Interviewer: A methionine juts from a beta strand at this site, with lysines and arginines all around. It belongs to our target, the protein component of ribonuclease P from Saprospirales.

The target sequence is: MSGFTRQERLKSRKTIGRLMKEGHTYMAYPLRVSWLEGCDDAGGTQVAVSVPKRHFKTAVQRNRLKRRIREAYRLHKEEWYARLGDRPVSLMLMYIAKEELPYREIEAGIAKMIRKFSD

The starting design, a 66-residue minibinder, is: ENYEEYFEKAVDFLKKKGFSDDDAVYYAENILKMAEKLAEQDGDFSFEEWFEMLMAFFEDYIDDED

Structure prediction before any mutation:
Amino acid sequence: MSGFTRQERLKSRKTIGRLMKEGHTYMAYPLRVSWLEGCDDAGGTQVAVSVPKRHFKTAVQRNRLKRRIREAYRLHKEEWYARLGDRPVSLMLMYIAKEELPYREIEAGIAKMIRKFSD
Amino acid sequence: ENYEEYFEKAVDFLKKKGFSDDDAVYYAENILKMAEKLAEQDGDFSFEEWFEMLMAFFEDYIDDED
Repeated sequence: MSGFTRQERLKSRKTIGRLMKEGHTYMAYPLRVSWLEGCDDAGGTQVAVSVPKRHFKTAVQRNRLKRRIREAYRLHKEEWYARLGDRPVSLMLMYIAKEELPYREIEAGIAKMIRKFSD
Repeated sequence: ENYEEYFEKAVDFLKKKGFSDDDAVYYAENILKMAEKLAEQDGDFSFEEWFEMLMAFFEDYIDDED
């Protein structure tokens, strides 16, 4: 969605498959984080965001949530890279709250993602 | 308990999005494995809910949002 460069988008079918097979997961409510070390040809983090259709029935609402999650990530991206160092990471962020939360709570989820990240 | 039903749903979806038969099978297996893993680790969503979330992830990725 908007807010990510094409280099920041997770787009490799092979990497997505490996993420689904081998990915590490942890909770950073309202996000469930899945990650795997390694990217395609990019040297940084590639990110994908998921919002379930089951709880959010219109594309407008889902896209709004995705934009908020991506913006929160973008604003904290330097902290994320400081946590990672030079490690390339494929990152999947799954929105798991059953209602649309305020932006502040989504941003808190990104902050928790960064704080709780470990090998 | 419905593994084959969900697997066929995922394969059919991926084929409709232009994946080859082999790729559709590969990704469907991985989606179901991740959904099982998440359902085991997390009591907030069932296997079905995780499956739907992972399918939505693939739909977004494949459609290459604007």

What will your verdicts rest on?

Designer: Every structure and outcome here is a computed prediction, with nothing measured at the bench. Each mutant is built on the best design so far and compared with it.

Interviewer: The start has no reliable pose, so no contacts can be assigned. Would Asp42→Val/Glu65→Thr, in the binder's second helix and tail, be a predicted step backward?

Designer: No, more like standing still. The placement remains uncertain, so we keep the start.

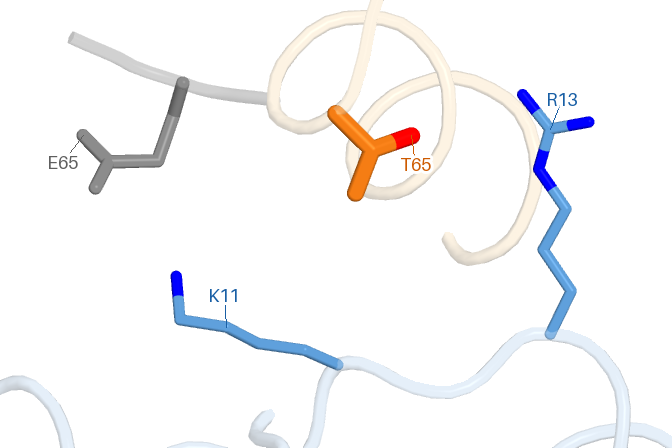
Glu65→Thr near target Lys11 and Arg13, with the old binder overlaid on the new pose, the old side chain gray, the new one orange and target residues blue. Here and below, any dashes link polar atoms that lie close in one sampled model; the text follows the consensus of the predictions, so the two can differ.

Interviewer: Is Glu48→Phe/Tyr61→Ile, in the third helix of that same unplaced binder, expected to enhance or reduce affinity?

Designer: Expected to do neither. There is still no trustworthy pose, so we learn little about either position.

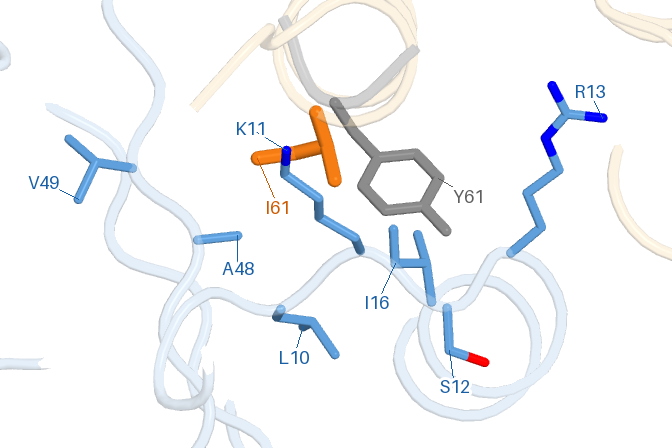
Tyr61→Ile near target Leu10, Ile16, Ala48 and Val49.

Interviewer: Asn30→Leu/Phe45→Leu changes the second helix and the following loop, again with no known contacts. Is it likely to harm binding?

Designer: No, it is predicted to help greatly, and both mutations are kept. A pose emerges, with Leu30 against target Gly17 and Lys21, and Leu45 against target Ile96. Glycine leaves an open patch on a helix that leucine could cover, though either mutation may be responsible.

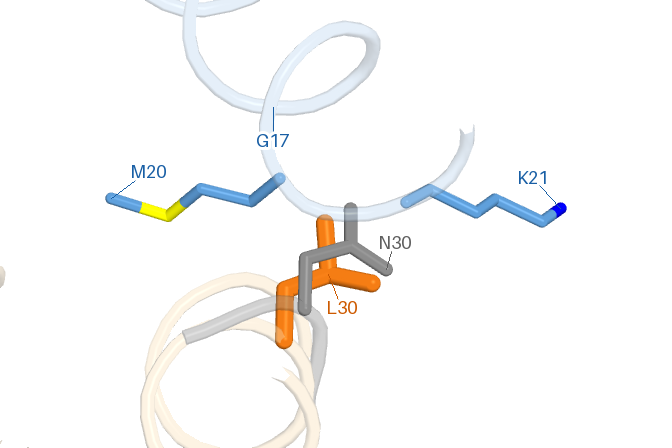
Asn30→Leu beside target Gly17, Met20 and Lys21.

Interviewer: In the binder's loops, Phe19 rests on target Arg13 and Asp63 has no lasting partner. How does Phe19→Asp/Asp63→Asn rank against the best design so far?

Designer: The existing design is predicted to bind more strongly. Asp19 forms a salt bridge to target Arg13, but binder Asp23 loses its own, and Asn63 stays unengaged. The mutant may simply trade one bridge for another while giving up the ring's packing.

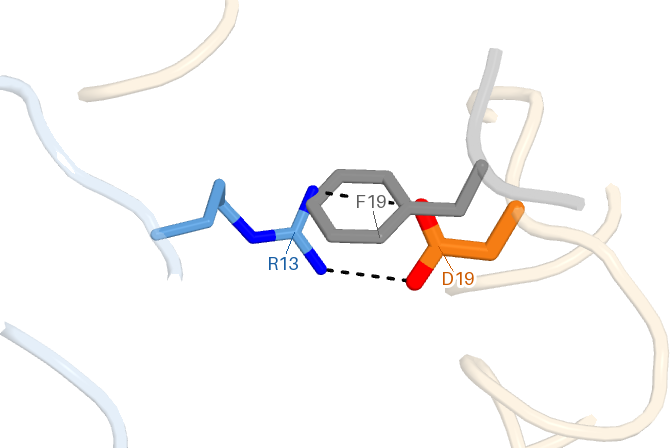
Phe19→Asp beside target Arg13.

Interviewer: The binder's loop residue Asp44 just grazes target Lys98. Would you class Asp44→Glu as enhancing, neutral or detrimental?

Designer: Neutral, by prediction, so Asp44 stays. Glutamate reaches target Met27 and Ile96, but binder Met53 slips off target Tyr95, perhaps offsetting the gain.

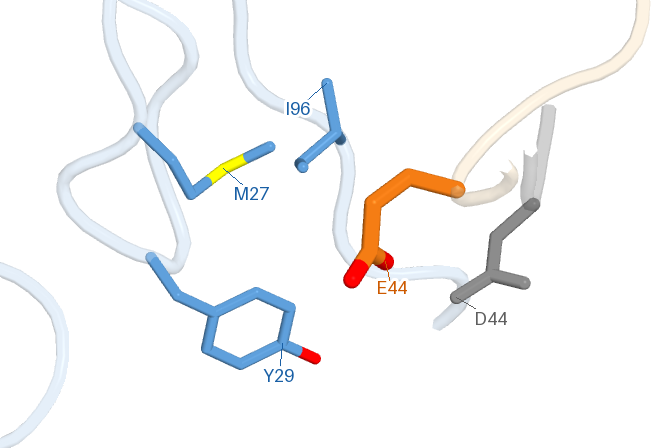
Asp44→Glu near target Met27, Tyr29 and Ile96.

Interviewer: On the third helix, Leu54 lies against target Met20, and Ala56 brushes target Ser50 and Val51. Is Leu54→Asp/Ala56→Arg predicted to bind more strongly?

Designer: No, it appears far weaker, and the pose becomes unreliable. Burying an acid against methionine is costly, and arginine adds positive charge near a basic surface. Either could explain it.

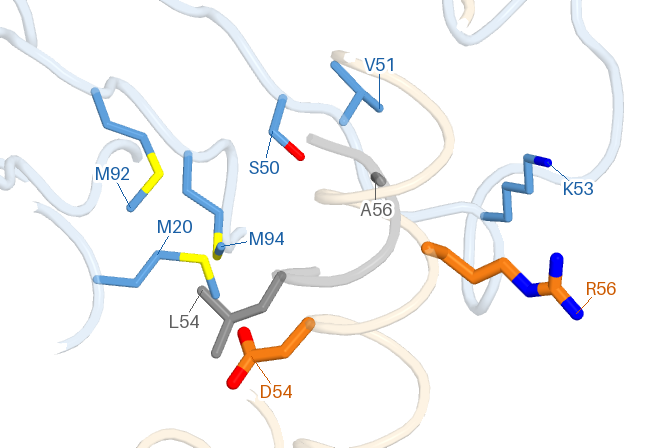
Leu54→Asp/Ala56→Arg near target Met20, Ser50, Val51 and Lys53.

Interviewer: On the second helix, Met34 touches target Met20, and Asp42 makes a salt bridge with target Arg32. Would Met34→Phe/Asp42→Ser be a step backward?

Designer: No, a predicted step forward, and both carry on. Phe34 spans target Met20, Thr25 and Met94, while Ser42 hydrogen-bonds to target Arg32. The broad ring plausibly fills the space between the methionines better, though it isn't tested alone.

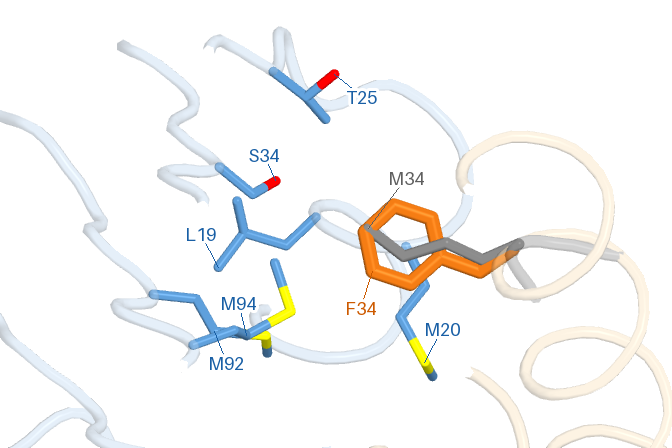
Met34→Phe among target Met20, Thr25, Met92 and Met94.

Interviewer: Binder Asp44 now contacts target Met27 and Ile96, Glu48 has no regular partner, and Glu49 pairs with target Arg54. Is Asp44→Ser/Glu48→Lys/Glu49→Asp expected to enhance or reduce affinity?

Designer: Expected to reduce it, so we drop them. Asp49 keeps the salt bridge, but Ser44 only skims target Lys98, Lys48 finds nothing, and binder Glu52 loses target Arg54. Less packing and less negative charge may both count.

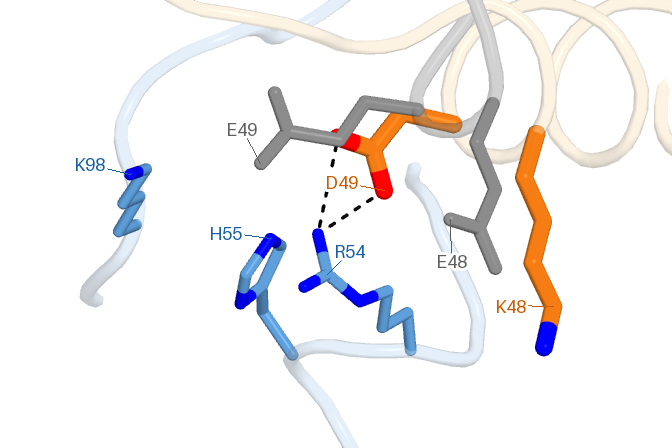
Glu49→Asp and Glu48→Lys near target Arg54, His55 and Lys98.

Interviewer: Trp50, on the third helix, lies across target Arg32, Met94 and Ile96, while the terminal Asp66 is unengaged. Is Trp50→Tyr/Asp66→Gln likely to be harmful?

Designer: No, likely beneficial, and both are adopted. Tyr50 retains only target Met94, Gln66 has no stable contact, and binder Leu54 now reaches target Met94. A smaller ring might let the helix settle closer, but the contacts don't fully explain the gain.

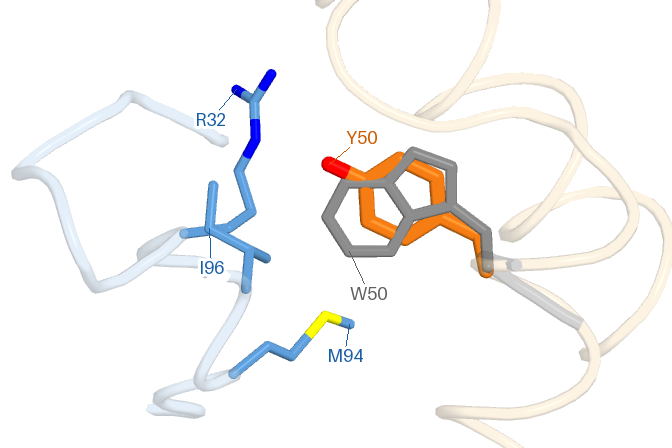
Trp50→Tyr beside target Arg32, Met94 and Ile96.

Interviewer: Binder Leu38 nestles against target Thr25, Arg32 and Met94, and Ser42 now only grazes that arginine. Rank Leu38→Tyr/Ser42→Trp against the best design so far.

Designer: The existing design has the stronger predicted binding. Trp42 takes over leucine's partners, and Tyr38 hydrogen-bonds to the backbone of target Met20. Binder Tyr27, Leu30 and Ile31 all lose contacts, suggesting that the added bulk displaces the second helix.

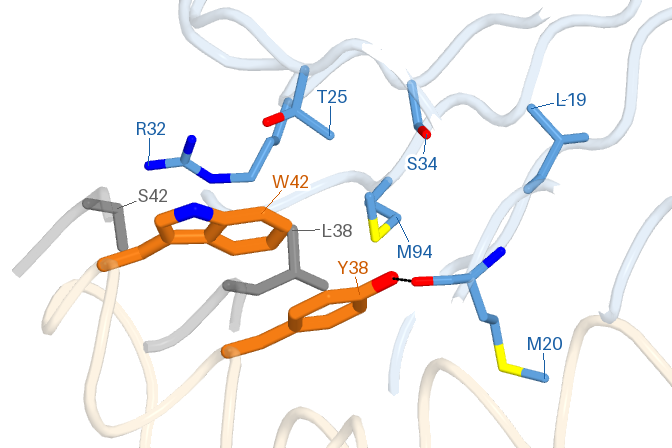
Leu38→Tyr/Ser42→Trp near target Met20, Thr25, Arg32 and Met94.

Interviewer: Binder Ala56 lightly touches target Val51 and Lys53, and Glu59 forms a salt bridge with that lysine. How would you classify Ala56→Val/Glu59→Tyr?

Designer: Predicted to be detrimental, so it is set aside. Val56 leans on target Lys53, but Tyr59 finds no partner. The lost charge pair may matter, as may valine's poorer fit in helices.

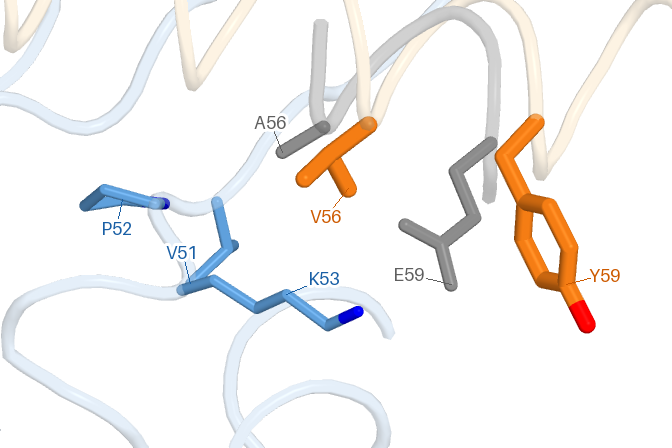
Ala56→Val/Glu59→Tyr near target Val51, Pro52 and Lys53.

Interviewer: Binder Glu52 pairs with target Arg54, and binder Leu54 sits on target Met94. Is Glu52→Asp/Leu54→Glu predicted to bind more strongly?

Designer: No, it appears much weaker. Asp52 keeps its bridge and Glu54 gains one with target Arg32, but the pose shifts, pulling binder Leu38 off target Met94 and Leu45 off target Ile96. As with the earlier aspartate, an acid at position 54 seems ill suited to this hydrophobic patch.

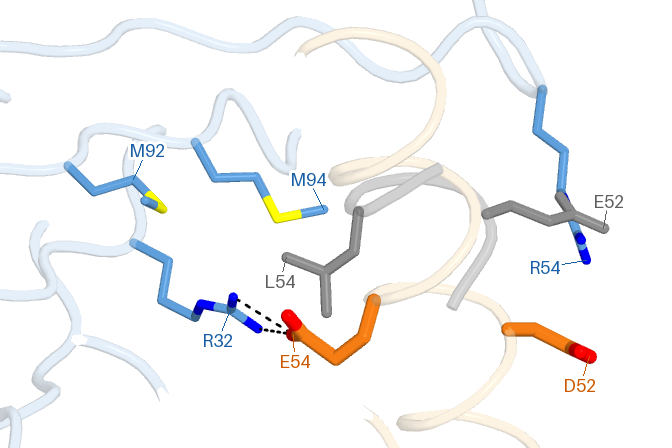
Glu52→Asp/Leu54→Glu near target Arg32, Arg54, Met92 and Met94.

Interviewer: With binder Leu38 still on target Thr25, Arg32 and Met94, and Glu52 bridging to target Arg54, would Leu38→Met/Glu52→Leu be a step backward?

Designer: No, the prediction stands roughly still, and we keep neither. Met38 holds target Arg32 and Met94, while Leu52 rests along target Arg54. Flexible methionine seems a fair substitute for leucine, and that salt bridge looks dispensable.

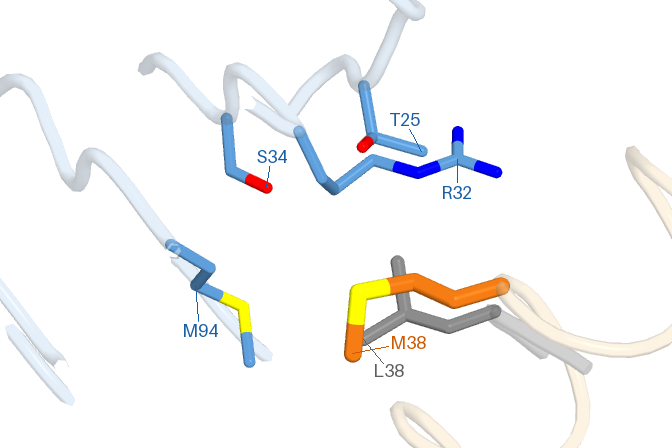
Leu38→Met beside target Thr25, Arg32, Ser34 and Met94.

Interviewer: Binder Asp44 now has only glancing contact with target Met27, Arg32 and Ile96. Is Asp44→Met expected to enhance or reduce affinity?

Designer: Expected to do neither, so aspartate remains. Methionine settles against target Met27, Tyr29 and Ile96. As with glutamate, extra contact at this loop position seems to buy little.

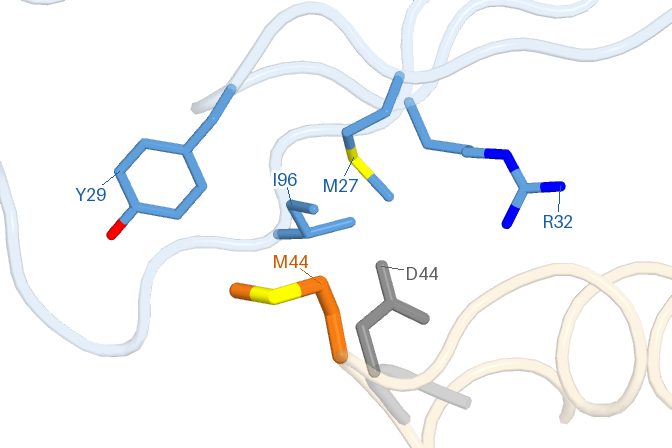
Asp44→Met near target Met27, Tyr29, Arg32 and Ile96.

Interviewer: Binder Phe34 covers target Met20, Thr25 and Met94, and Glu65 has no consistent partner. Is Phe34→Val/Glu65→Val likely to be harmful?

Designer: Yes, likely very harmful, and it is discarded. Val34 reaches only target Met20, binder Leu38 and Gln41 lose target Thr25, and Val65 stays free. Valine is probably too small to replace the ring, although the tail's lost charge could contribute.

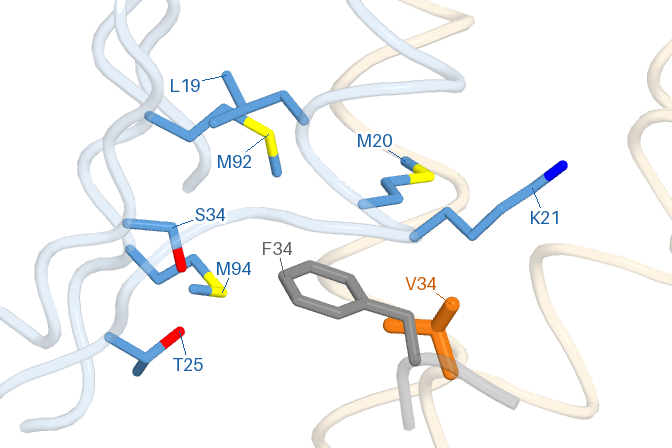
Phe34→Val among target Met20, Thr25, Met92 and Met94.

Interviewer: Binder Ala56 skims target Val51 and Lys53, Asp60 pairs with target Lys66, and Asp64 is unengaged in the tail. How does Ala56→Asp/Asp60→Glu/Asp64→Pro rank against the best design so far?

Designer: The mutant is predicted to be stronger, and all three stay. Asp56 hydrogen-bonds to the backbone of target Lys53, Glu60 bridges to target Lys53, Arg62 and Lys66, and Pro64 has a backbone hydrogen bond with target Arg13. Acids plausibly suit this basic cluster, and proline may steady the tail.

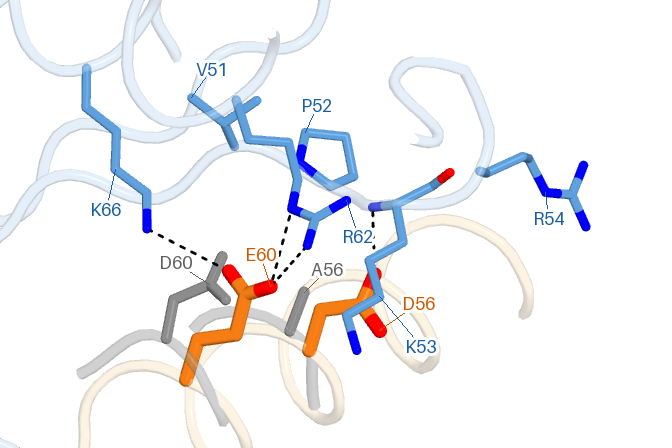
Ala56→Asp and Asp60→Glu near target Lys53, Arg62 and Lys66.

Interviewer: Binder Glu60 holds that cluster, Leu38 meets target Thr25, Arg32 and Met94, and Leu45 meets target Ile96. How would you classify Leu38→Pro/Leu45→Arg/Glu60→Arg?

Designer: Strongly detrimental in the prediction, so none survives. Pro38 loses contact and may distort its helix, while Arg60 faces the like charge of target Lys66. Arg45 hydrogen-bonds to the backbone of target Ile96 and Ala97, which apparently cannot compensate.

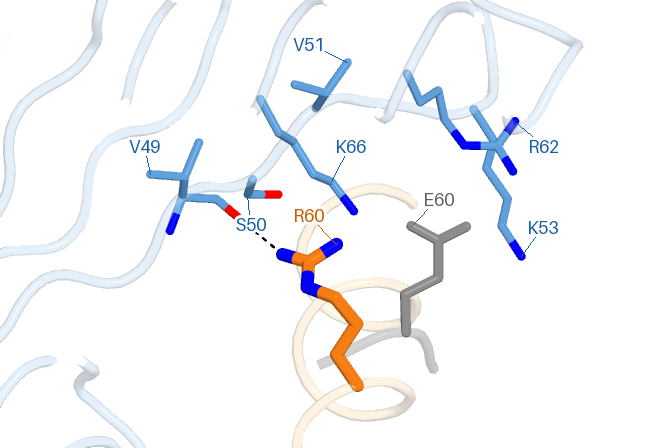
Glu60→Arg near target Lys53, Arg62 and Lys66.

Interviewer: Phe57, on the third helix, presses against target Ile16, Ala48, Ser50 and Met92. Is Phe57→Ile predicted to bind more strongly?

Designer: Yes, it appears stronger, and it is kept. Isoleucine retains all but target Ile16. Binder Tyr27, Ile31 and Phe34 gain contacts with target Gly17, Met20 and Met92, respectively, although Asp56 and Glu59 let go of target Lys53. The smaller side chain may allow the second helix to seat better.

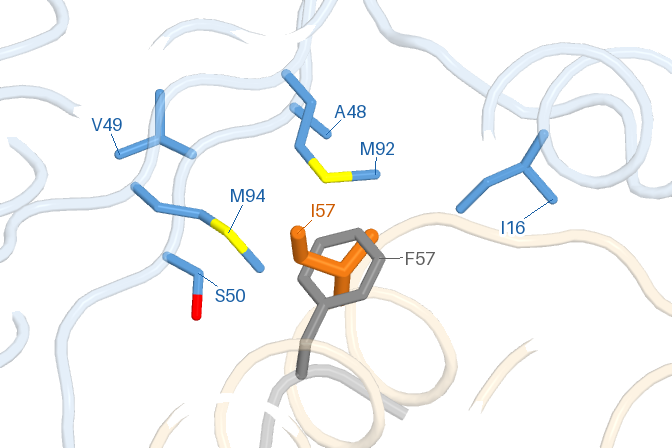
Phe57→Ile among target Ile16, Ala48, Ser50 and Met92.

Interviewer: Which design comes out best overall?

Designer: That one, with a confidently modelled interface and far better predicted binding than the start.

Its sequence is: ENYEEYFEKAVDFLKKKGFSDDDAVYYAELILKFAEKLAEQSGDLSFEEYFEMLMDIFEEYIDPEQ

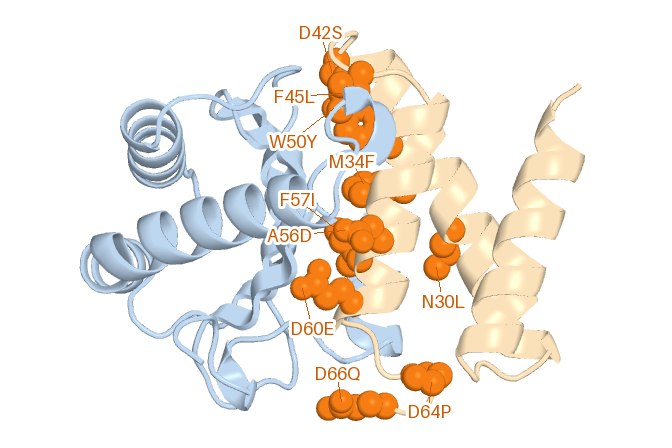
The final complex, with the target pale blue, the binder pale orange and side chains that differ from the start as orange spheres.

Interviewer: So what does this target want from a binder?

Designer: The predictions favor a hydrophobic face over target Met20, Met92 and Met94. On the binder, that means a large ring at 34, leucine or methionine at 38, tyrosine at 50, leucine at 54 and isoleucine at 57. Leu30 and Leu45 flank that core, while Phe19, Asp23 and Tyr27 gather around target Arg13. At the basic rim they favor acids, with binder Asp56 and Glu60 facing target Lys66. Lengthening the side chain at 44 makes little difference.

They argue against acids at 54, a small residue at 34, paired bulky rings at 38 and 42, proline at 38, and positive charge at 56 or 60. Most of those changes come in combinations, so their individual effects remain inferences. Throughout, a new salt bridge seems a poor trade for lost hydrophobic packing.